Redesigning an antibody Fv against an anti-sigma factor antagonist

The target is the anti-sigma factor antagonist from a Rhodocyclaceae bacterium: MNVSTSTRDTVATIRLQGRFDFSVHREFREAVKSAVSASAVREIEIDLSAVSYMDSSALGMLLLSRENAATERKTVVLVRPAENVRQVLEVANFHKLFTIR

The starting Fv, numbered sequentially along each chain: VH: EVQLQESGPSLVKPSQTLSLTCSVTGDSVTSGFLSWIRKFPGNKLEYMGYILTPENIDYHPSLKSRISITRDTSKNQHYLQLSSVTTEDTATYYCANELYGYWGEGTLVTVSA VL: DIVLTQSPATLSVTPGDSVSLSCRASQSVDGLLHWYQQKSHESPRLLIKYDNKRASGIPSRFSGSGSGTDFTLSINSVETEDFGMYFCQQSSGDYYTFGGGTKLEIK

Modelled complex:
Amino acid sequence: MNVSTSTRDTVATIRLQGRFDFSVHREFREAVKSAVSASAVREIEIDLSAVSYMDSSALGMLLLSRENAATERKTVVLVRPAENVRQVLEVANFHKLFTIR
Amino acid sequence: EVQLQESGPSLVKPSQTLSLTCSVTGDSVTSGFLSWIRKFPGNKLEYMGYILTPENIDYHPSLKSRISITRDTSKNQHYLQLSSVTTEDTATYYCANELYGYWGEGTLVTVSA
Amino acid sequence: DIVLTQSPATLSVTPGDSVSLSCRASQSVDGLLHWYQQKSHESPRLLIKYDNKRASGIPSRFSGSGSGTDFTLSINSVETEDFGMYFCQQSSGDYYTFGGGTKLEIK
Repeated sequence: MNVSTSTRDTVATIRLQGRFDFSVHREFREAVKSAVSASAVREIEIDLSAVSYMDSSALGMLLLSRENAATERKTVVLVRPAENVRQVLEVANFHKLFTIR
Repeated sequence: EVQLQESGPSLVKPSQTLSLTCSVTGDSVTSGFLSWIRKFPGNKLEYMGYILTPENIDYHPSLKSRISITRDTSKNQHYLQLSSVTTEDTATYYCANELYGYWGEGTLVTVSA
Repeated sequence: DIVLTQSPATLSVTPGDSVSLSCRASQSVDGLLHWYQQKSHESPRLLIKYDNKRASGIPSRFSGSGSGTDFTLSINSVETEDFGMYFCQQSSGDYYTFGGGTKLEIK
């Protein structure tokens, strides 16, 4: 599982690869913390295109990232989930809470 | 408004299979994701497992050999089966969506000869 | 598994007192620690989510604090409806676990 970040203009992108479960909690939390604290950043993209699996802990980590970003008036967007991950997001009704594109 | 309601037998004999149903009404946010949690005598809570999709079901390791969590989305119902029960499985059983904090009323199941 | 240890096991107070309930985790659950209240014959009720965020409809006298492995639920000016059990719960990866609970009872 890999977590990588990049920033372009006002958008920070956190890219996840592999299984998104609690094993990456520390790396993911630090990436989100950095993006939330960056004064130029207004939107945090979480790139799910290389994620093969998500569990309920990953859903909780995404919800927490949304809560933490909101305290700094920043938004979290989920991008490019594969079909199996998109089904998990839909079952949890994340389409009502996040922009998913 | 989301409501969760457990139903099933209140008394089960040892070695039998405990079967419970969770019916979900109201907002469909909880119809797909559901967890089962039980409370033993003495106020100890145990997380039993959840279902997200047919490919994404997770069970507590101590229960994995005898638990099944399934659902019927057309009926907005979730099901728990726990096989080979003993008196140590006596508990109040809850269905819940802990992502959003919704819990059913709970149903007491007693396992007794 | 992540063990959650709650203390004290029982806390006897008079309405109007302010109290703090402790939850300690065997490893970091920072960001994913939640608090529930359960009164006799009722379902658990979510009070605090994600360490310190009050759930919808929860009175402001309840607050959560702490991080990492050491968490506190505070109740400012306990009311008679507050007596009951309080549980912490972690929603981190392996298996969700609950603490053993703290019973808040009238003195």

All structures and binding effects described here are computed predictions, not measurements.

1. Heavy-chain Gly32Asn + Asn56Tyr with light-chain Leu32Tyr is far less likely to bind, by the model, than the starting design, which remains the incumbent. Originally, heavy-chain Asn56 hydrogen-bonds to target Tyr53 and the Met54 backbone, heavy-chain Gly32 grazes target Val91, and light-chain Leu32 rests against target Phe22. Every replacement is larger, so crowding is plausible, but no reliable complex emerges to confirm it.

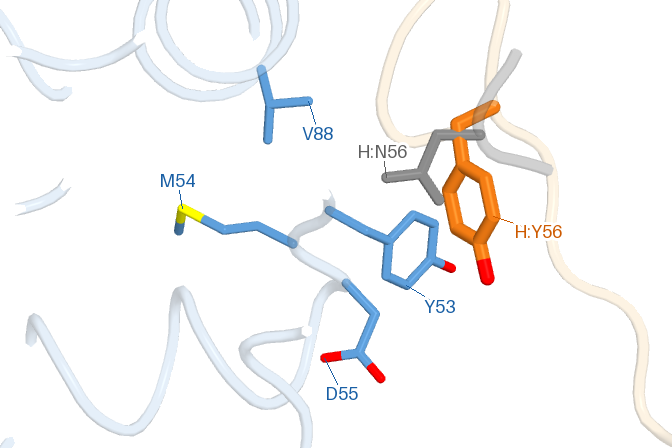
Heavy-chain Asn56Tyr overlaid on the earlier pose, with the old side chain gray, the new one orange, and target Tyr53, Met54, Asp55 and Val88 blue. Dashes in these pictures mark polar contacts in a single prediction; the text counts only contacts that most of the models share.

2. Heavy-chain Asp27Pro + Leu52Lys with light-chain Gly93Lys makes predicted binding much less likely. Proline cannot keep the aspartate's salt bridge to target Lys96, and lysine brings a charge where leucine met target Asp55, Ser56 and Leu59. The variant cannot be placed with confidence, so blame stays unassigned.

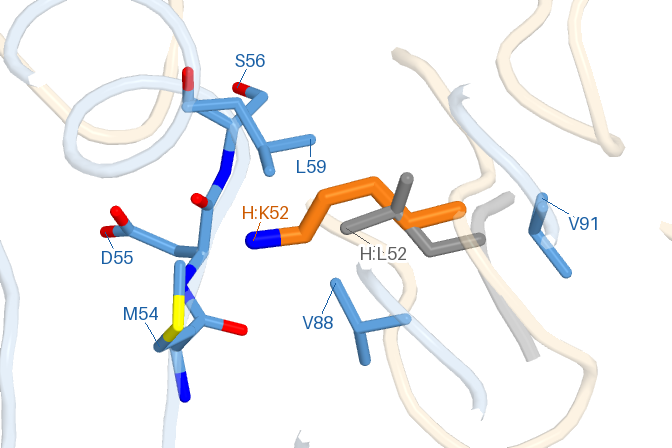
Heavy-chain Leu52Lys overlaid on the earlier pose, near target Asp55, Ser56 and Leu59.

3. Heavy-chain Asn56Gln + Glu98Leu with light-chain Gly93Ser is more likely to bind, by the model, and becomes the incumbent. The longer glutamine still touches target Tyr53 and bonds to the Met54 backbone, though the Tyr53 hydrogen bond goes. The leucine makes no lasting contact, and the serine only brushes target Phe22 and Ser57. Elsewhere, heavy-chain Arg71 now meets target Val91. No single substitution can take the credit.

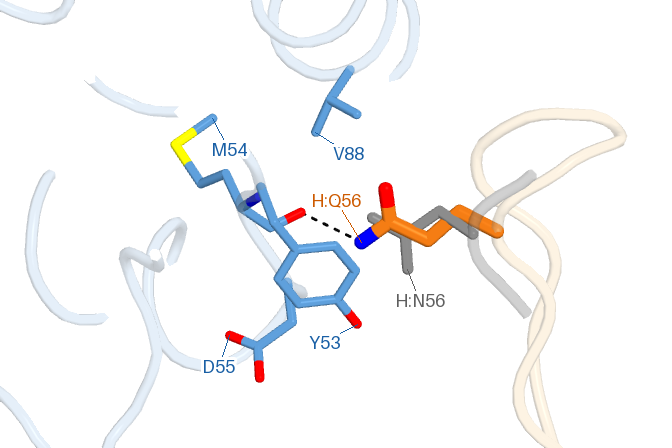
Heavy-chain Asn56Gln beside target Tyr53 and Met54.

4. With heavy-chain Ser28Arg + Leu99Ser and light-chain Ser92Arg, the model finds binding far less likely. In the incumbent, heavy-chain Leu99 nestles against target Leu59 and Leu63, and light-chain Ser92 against target Phe22. Stripping a hydrophobic contact or adding bulky charges could each hurt, but there is no trustworthy pose to consult.

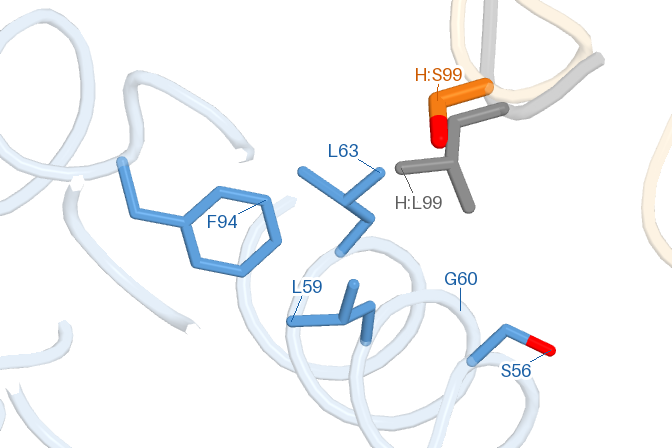
Heavy-chain Leu99Ser overlaid on the earlier pose, near target Leu59, Leu63 and Phe94.

5. Heavy-chain Tyr100Val leaves the predicted chance of binding about the same, so the incumbent stays. The tyrosine in CDR-H3 lies against target Leu63 and Leu97, whereas valine holds no consistent contact. The ring therefore seems dispensable.

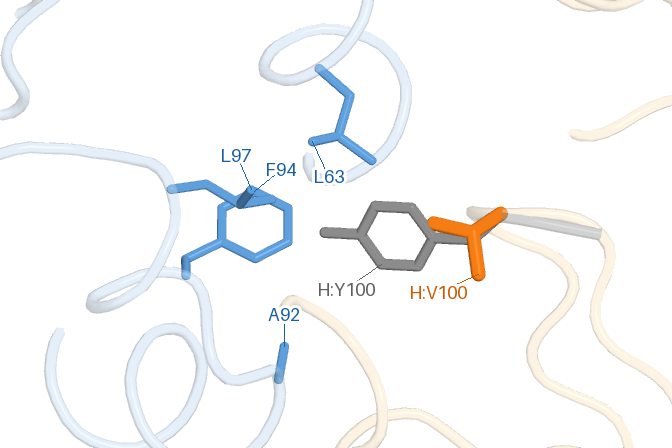
Heavy-chain Tyr100Val with target Leu63, Phe94 and Leu97.

6. Light-chain Gly31Glu makes binding more likely in the model and is carried forward. Glycine in CDR-L1 scarcely reaches target Arg29 and Leu64, while glutamate lies against both and against His25. No salt bridge appears, which suggests that the benefit comes from filling space.

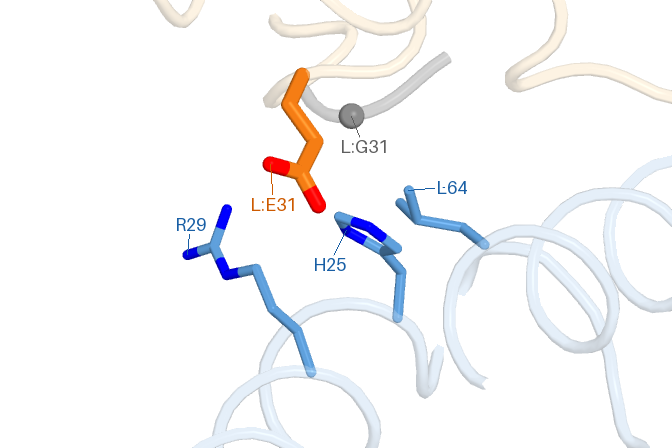
Light-chain Gly31Glu with target His25, Arg29 and Leu64.

7. Heavy-chain Thr53Arg with light-chain Tyr50Met is less likely to bind than the new incumbent, by the model. Arginine hydrogen-bonds to target Gln87 and contacts Asn84 and Val88. Methionine keeps the tyrosine's contact with target Leu64 but loses its hydrogen bond to the Gly60 backbone, a loss that may outweigh the gains.

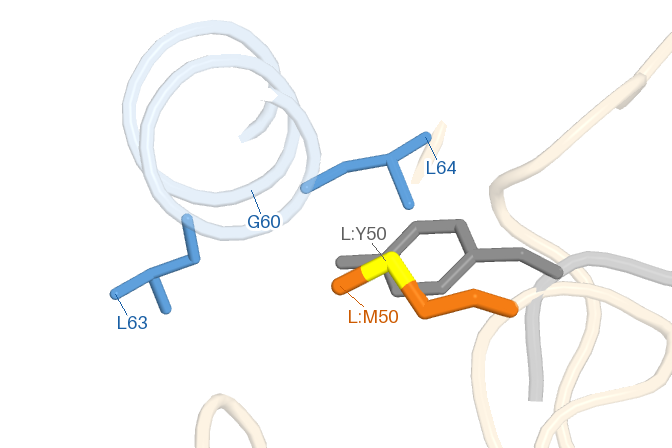
Light-chain Tyr50Met with target Gly60, Leu63 and Leu64.

8. For heavy-chain Val29Ala + Leu52Ser with light-chain Ser92Leu, predicted binding is about as likely as before, and the incumbent holds. The smaller heavy-chain residues give up packing against target Lys96 and Leu97 and loosen it at Val88. The new leucine keeps target Phe22 and adds His25, so gains and losses may cancel.

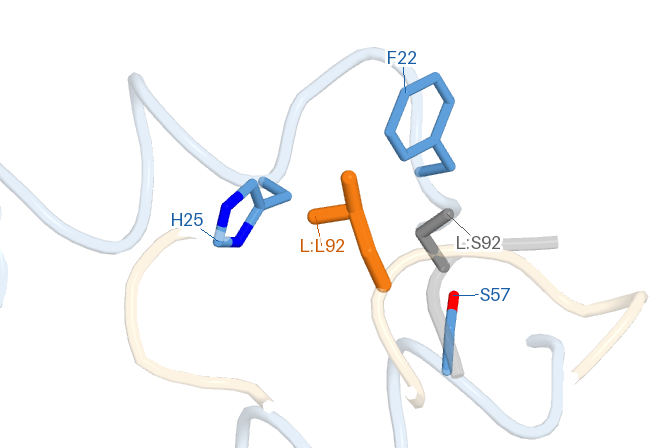
Light-chain Ser92Leu with target Phe22, His25 and Ser57.

9. Light-chain Glu31Trp + Tyr96Gln makes little difference to the modelled likelihood of binding and is not kept. Tryptophan still covers target His25 and Arg29, trading Leu64 for Arg26. Light-chain position 96 only skims target Ser56 with either residue, so little seems to be at stake there.

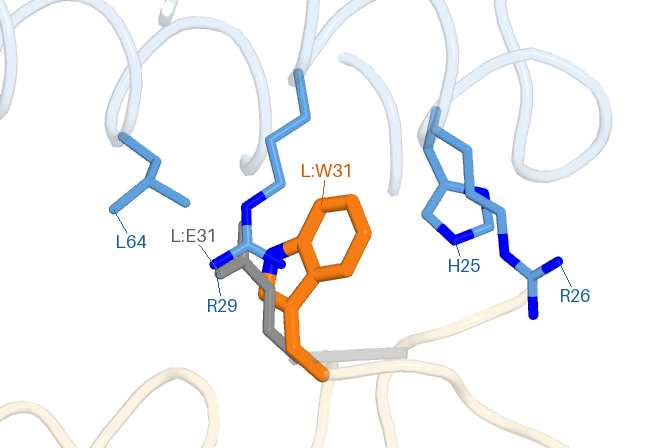
Light-chain Glu31Trp with target His25, Arg26, Arg29 and Leu64.

10. Heavy-chain Leu99Thr is far less likely to bind, by the model. Leucine spans target Leu59 and Leu63, while the shorter, more polar threonine reaches only Leu63. This lone substitution points to a need for hydrophobic reach against that helix, and it may also help explain variant 4.

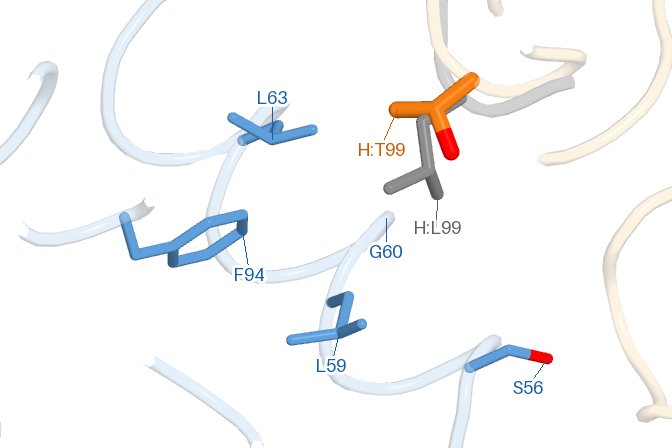
Heavy-chain Leu99Thr with target Leu59, Leu63 and Phe94.

11. The model rates light-chain Glu31Gln about as likely to bind as the incumbent, so glutamate stays. Glutamine preserves the packing against target His25, Arg29 and Leu64 and hydrogen-bonds to His25. As with tryptophan, having a sizeable side chain here appears to matter more than having a charge.

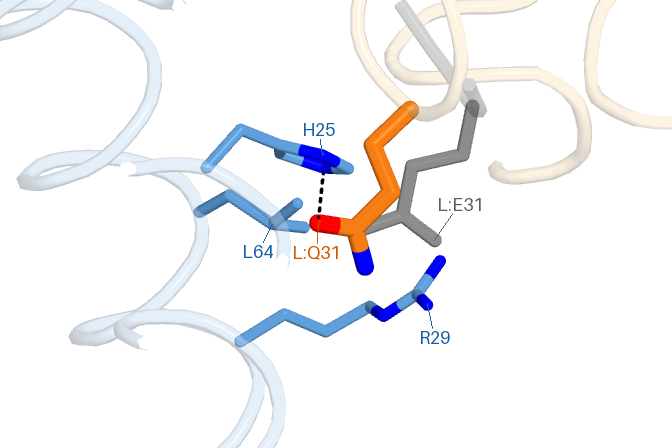
Light-chain Glu31Gln with target His25, Arg29 and Leu64.

12. Heavy-chain Thr53Val with light-chain Leu32Glu + Lys53Leu comes out less likely to bind in the model. The glutamate abandons target Phe22 for His25, Met61 and a salt bridge to Arg29. The new leucine has a looser hold on target Leu64 than lysine did, while valine settles against target Gln87 and Val88. Partly burying a charge may cost more than the bridge repays, though the substitutions are not separated.

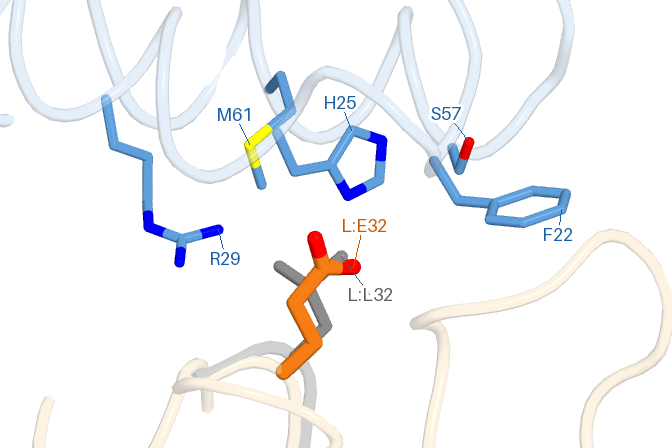
Light-chain Leu32Glu with target Phe22, His25, Arg29 and Met61.

13. On its own, light-chain Tyr50Met makes predicted binding far less likely. Methionine touches target Leu63, Leu64 and Glu67 but has no hydroxyl to offer the Gly60 backbone. Heavy-chain Gln56 also loses its bond to target Met54. Extra packing apparently cannot replace the tyrosine, and the milder drop in variant 7 suggests that heavy-chain Thr53Arg partly compensates there.

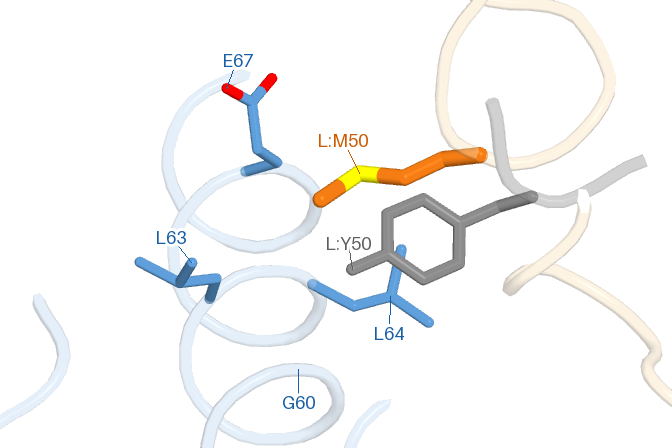
Light-chain Tyr50Met with target Gly60, Leu63, Leu64 and Glu67.

14. Heavy-chain Leu34Ile + Asp58Asn is more likely to bind, by the model, and takes over as incumbent. Neither position touches the target consistently, before or after, so direct contacts do not explain the gain. The loops may settle differently: heavy-chain Thr53 now meets target Val88, heavy-chain Leu99 reaches target Phe94, and light-chain Asp94 bonds to the target's Ser56 backbone.

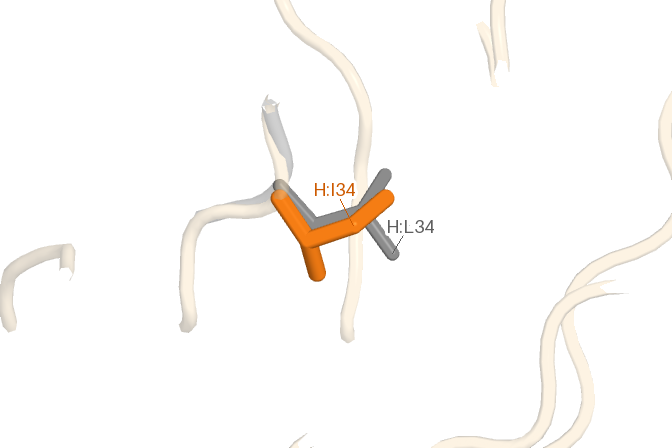
Heavy-chain Leu34Ile, with no target residue near enough to draw.

15. With light-chain Asp30Ser + Leu32Phe, the computed chance of binding is essentially unchanged, and the incumbent remains. Serine exchanges the salt bridge to target Arg29 for a hydrogen bond to His25. Phenylalanine keeps target Phe22 and spreads onto His25, Gly60, Met61 and Leu64, while heavy-chain Gln56 loses its bond to target Met54. Broader packing may just offset the polar losses.

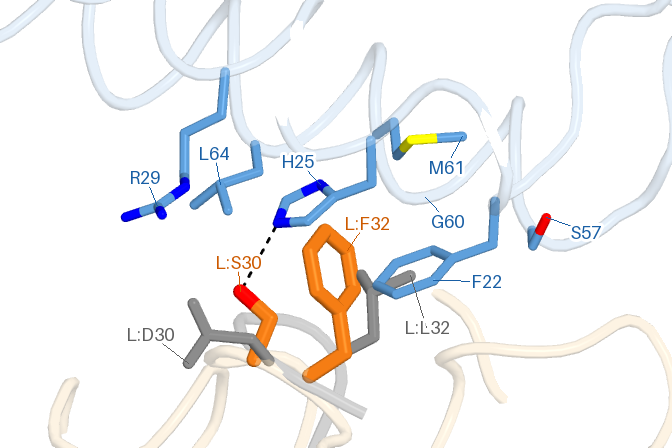
Light-chain Asp30Ser + Leu32Phe with target Phe22, His25, Arg29 and Met61.

16. Light-chain Asp30Tyr + Ser91Ala is about equally likely to bind, by the model, and is not adopted. Tyrosine forfeits the salt bridge to target Arg29 but lies across Phe22, His25 and Arg26, perhaps an even trade. Alanine, like the serine before it, only grazes target Ser57.

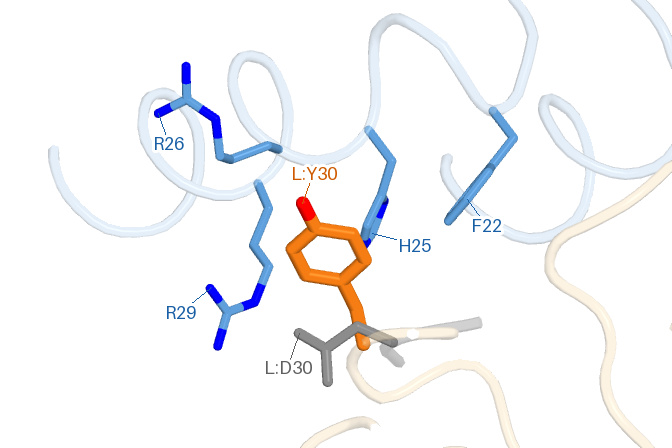
Light-chain Asp30Tyr with target Phe22, His25, Arg26 and Arg29.

The best design is variant 14, which carries heavy-chain Leu34Ile + Asn56Gln + Asp58Asn + Glu98Leu and light-chain Gly31Glu + Gly93Ser. By the model, it is far more likely to bind than the starting design, and its interface is confidently predicted.

Its sequence: VH: EVQLQESGPSLVKPSQTLSLTCSVTGDSVTSGFISWIRKFPGNKLEYMGYILTPEQINYHPSLKSRISITRDTSKNQHYLQLSSVTTEDTATYYCANLLYGYWGEGTLVTVSA VL: DIVLTQSPATLSVTPGDSVSLSCRASQSVDELLHWYQQKSHESPRLLIKYDNKRASGIPSRFSGSGSGTDFTLSINSVETEDFGMYFCQQSSSDYYTFGGGTKLEIK

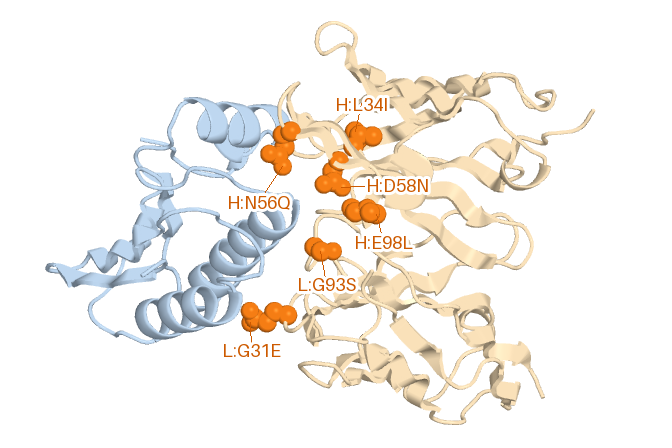
The final complex, with the target pale blue, the binder pale orange, and side chains that differ from the start as orange spheres.

Against this target, the predictions chiefly favor a good fit to the helix that includes Leu59 through Leu64. That means a hydrophobic leucine at heavy-chain 99, reaching target Leu59, Leu63 and Phe94, and a tyrosine at light-chain 50, bonding to the target's Gly60 backbone while resting on Leu64. They also favor a substantial side chain at light-chain 31, facing target His25 and Arg29, where glutamate and glutamine serve about equally.

Support is less direct for heavy-chain Gln56, which bonds to the target's Met54 backbone, and for the other retained substitutions, since all arrive in groups. Heavy-chain 100 tolerates valine, and light-chain 30 can give up its salt bridge in the combinations tried.

The predictions argue against short polar residues at heavy-chain 99 and methionine at light-chain 50. More tentatively, they disfavor charges in place of the leucines at heavy-chain 52 and light-chain 32. Added contacts alone do not reliably improve predicted binding, so the anchors on the target helix should be preserved first.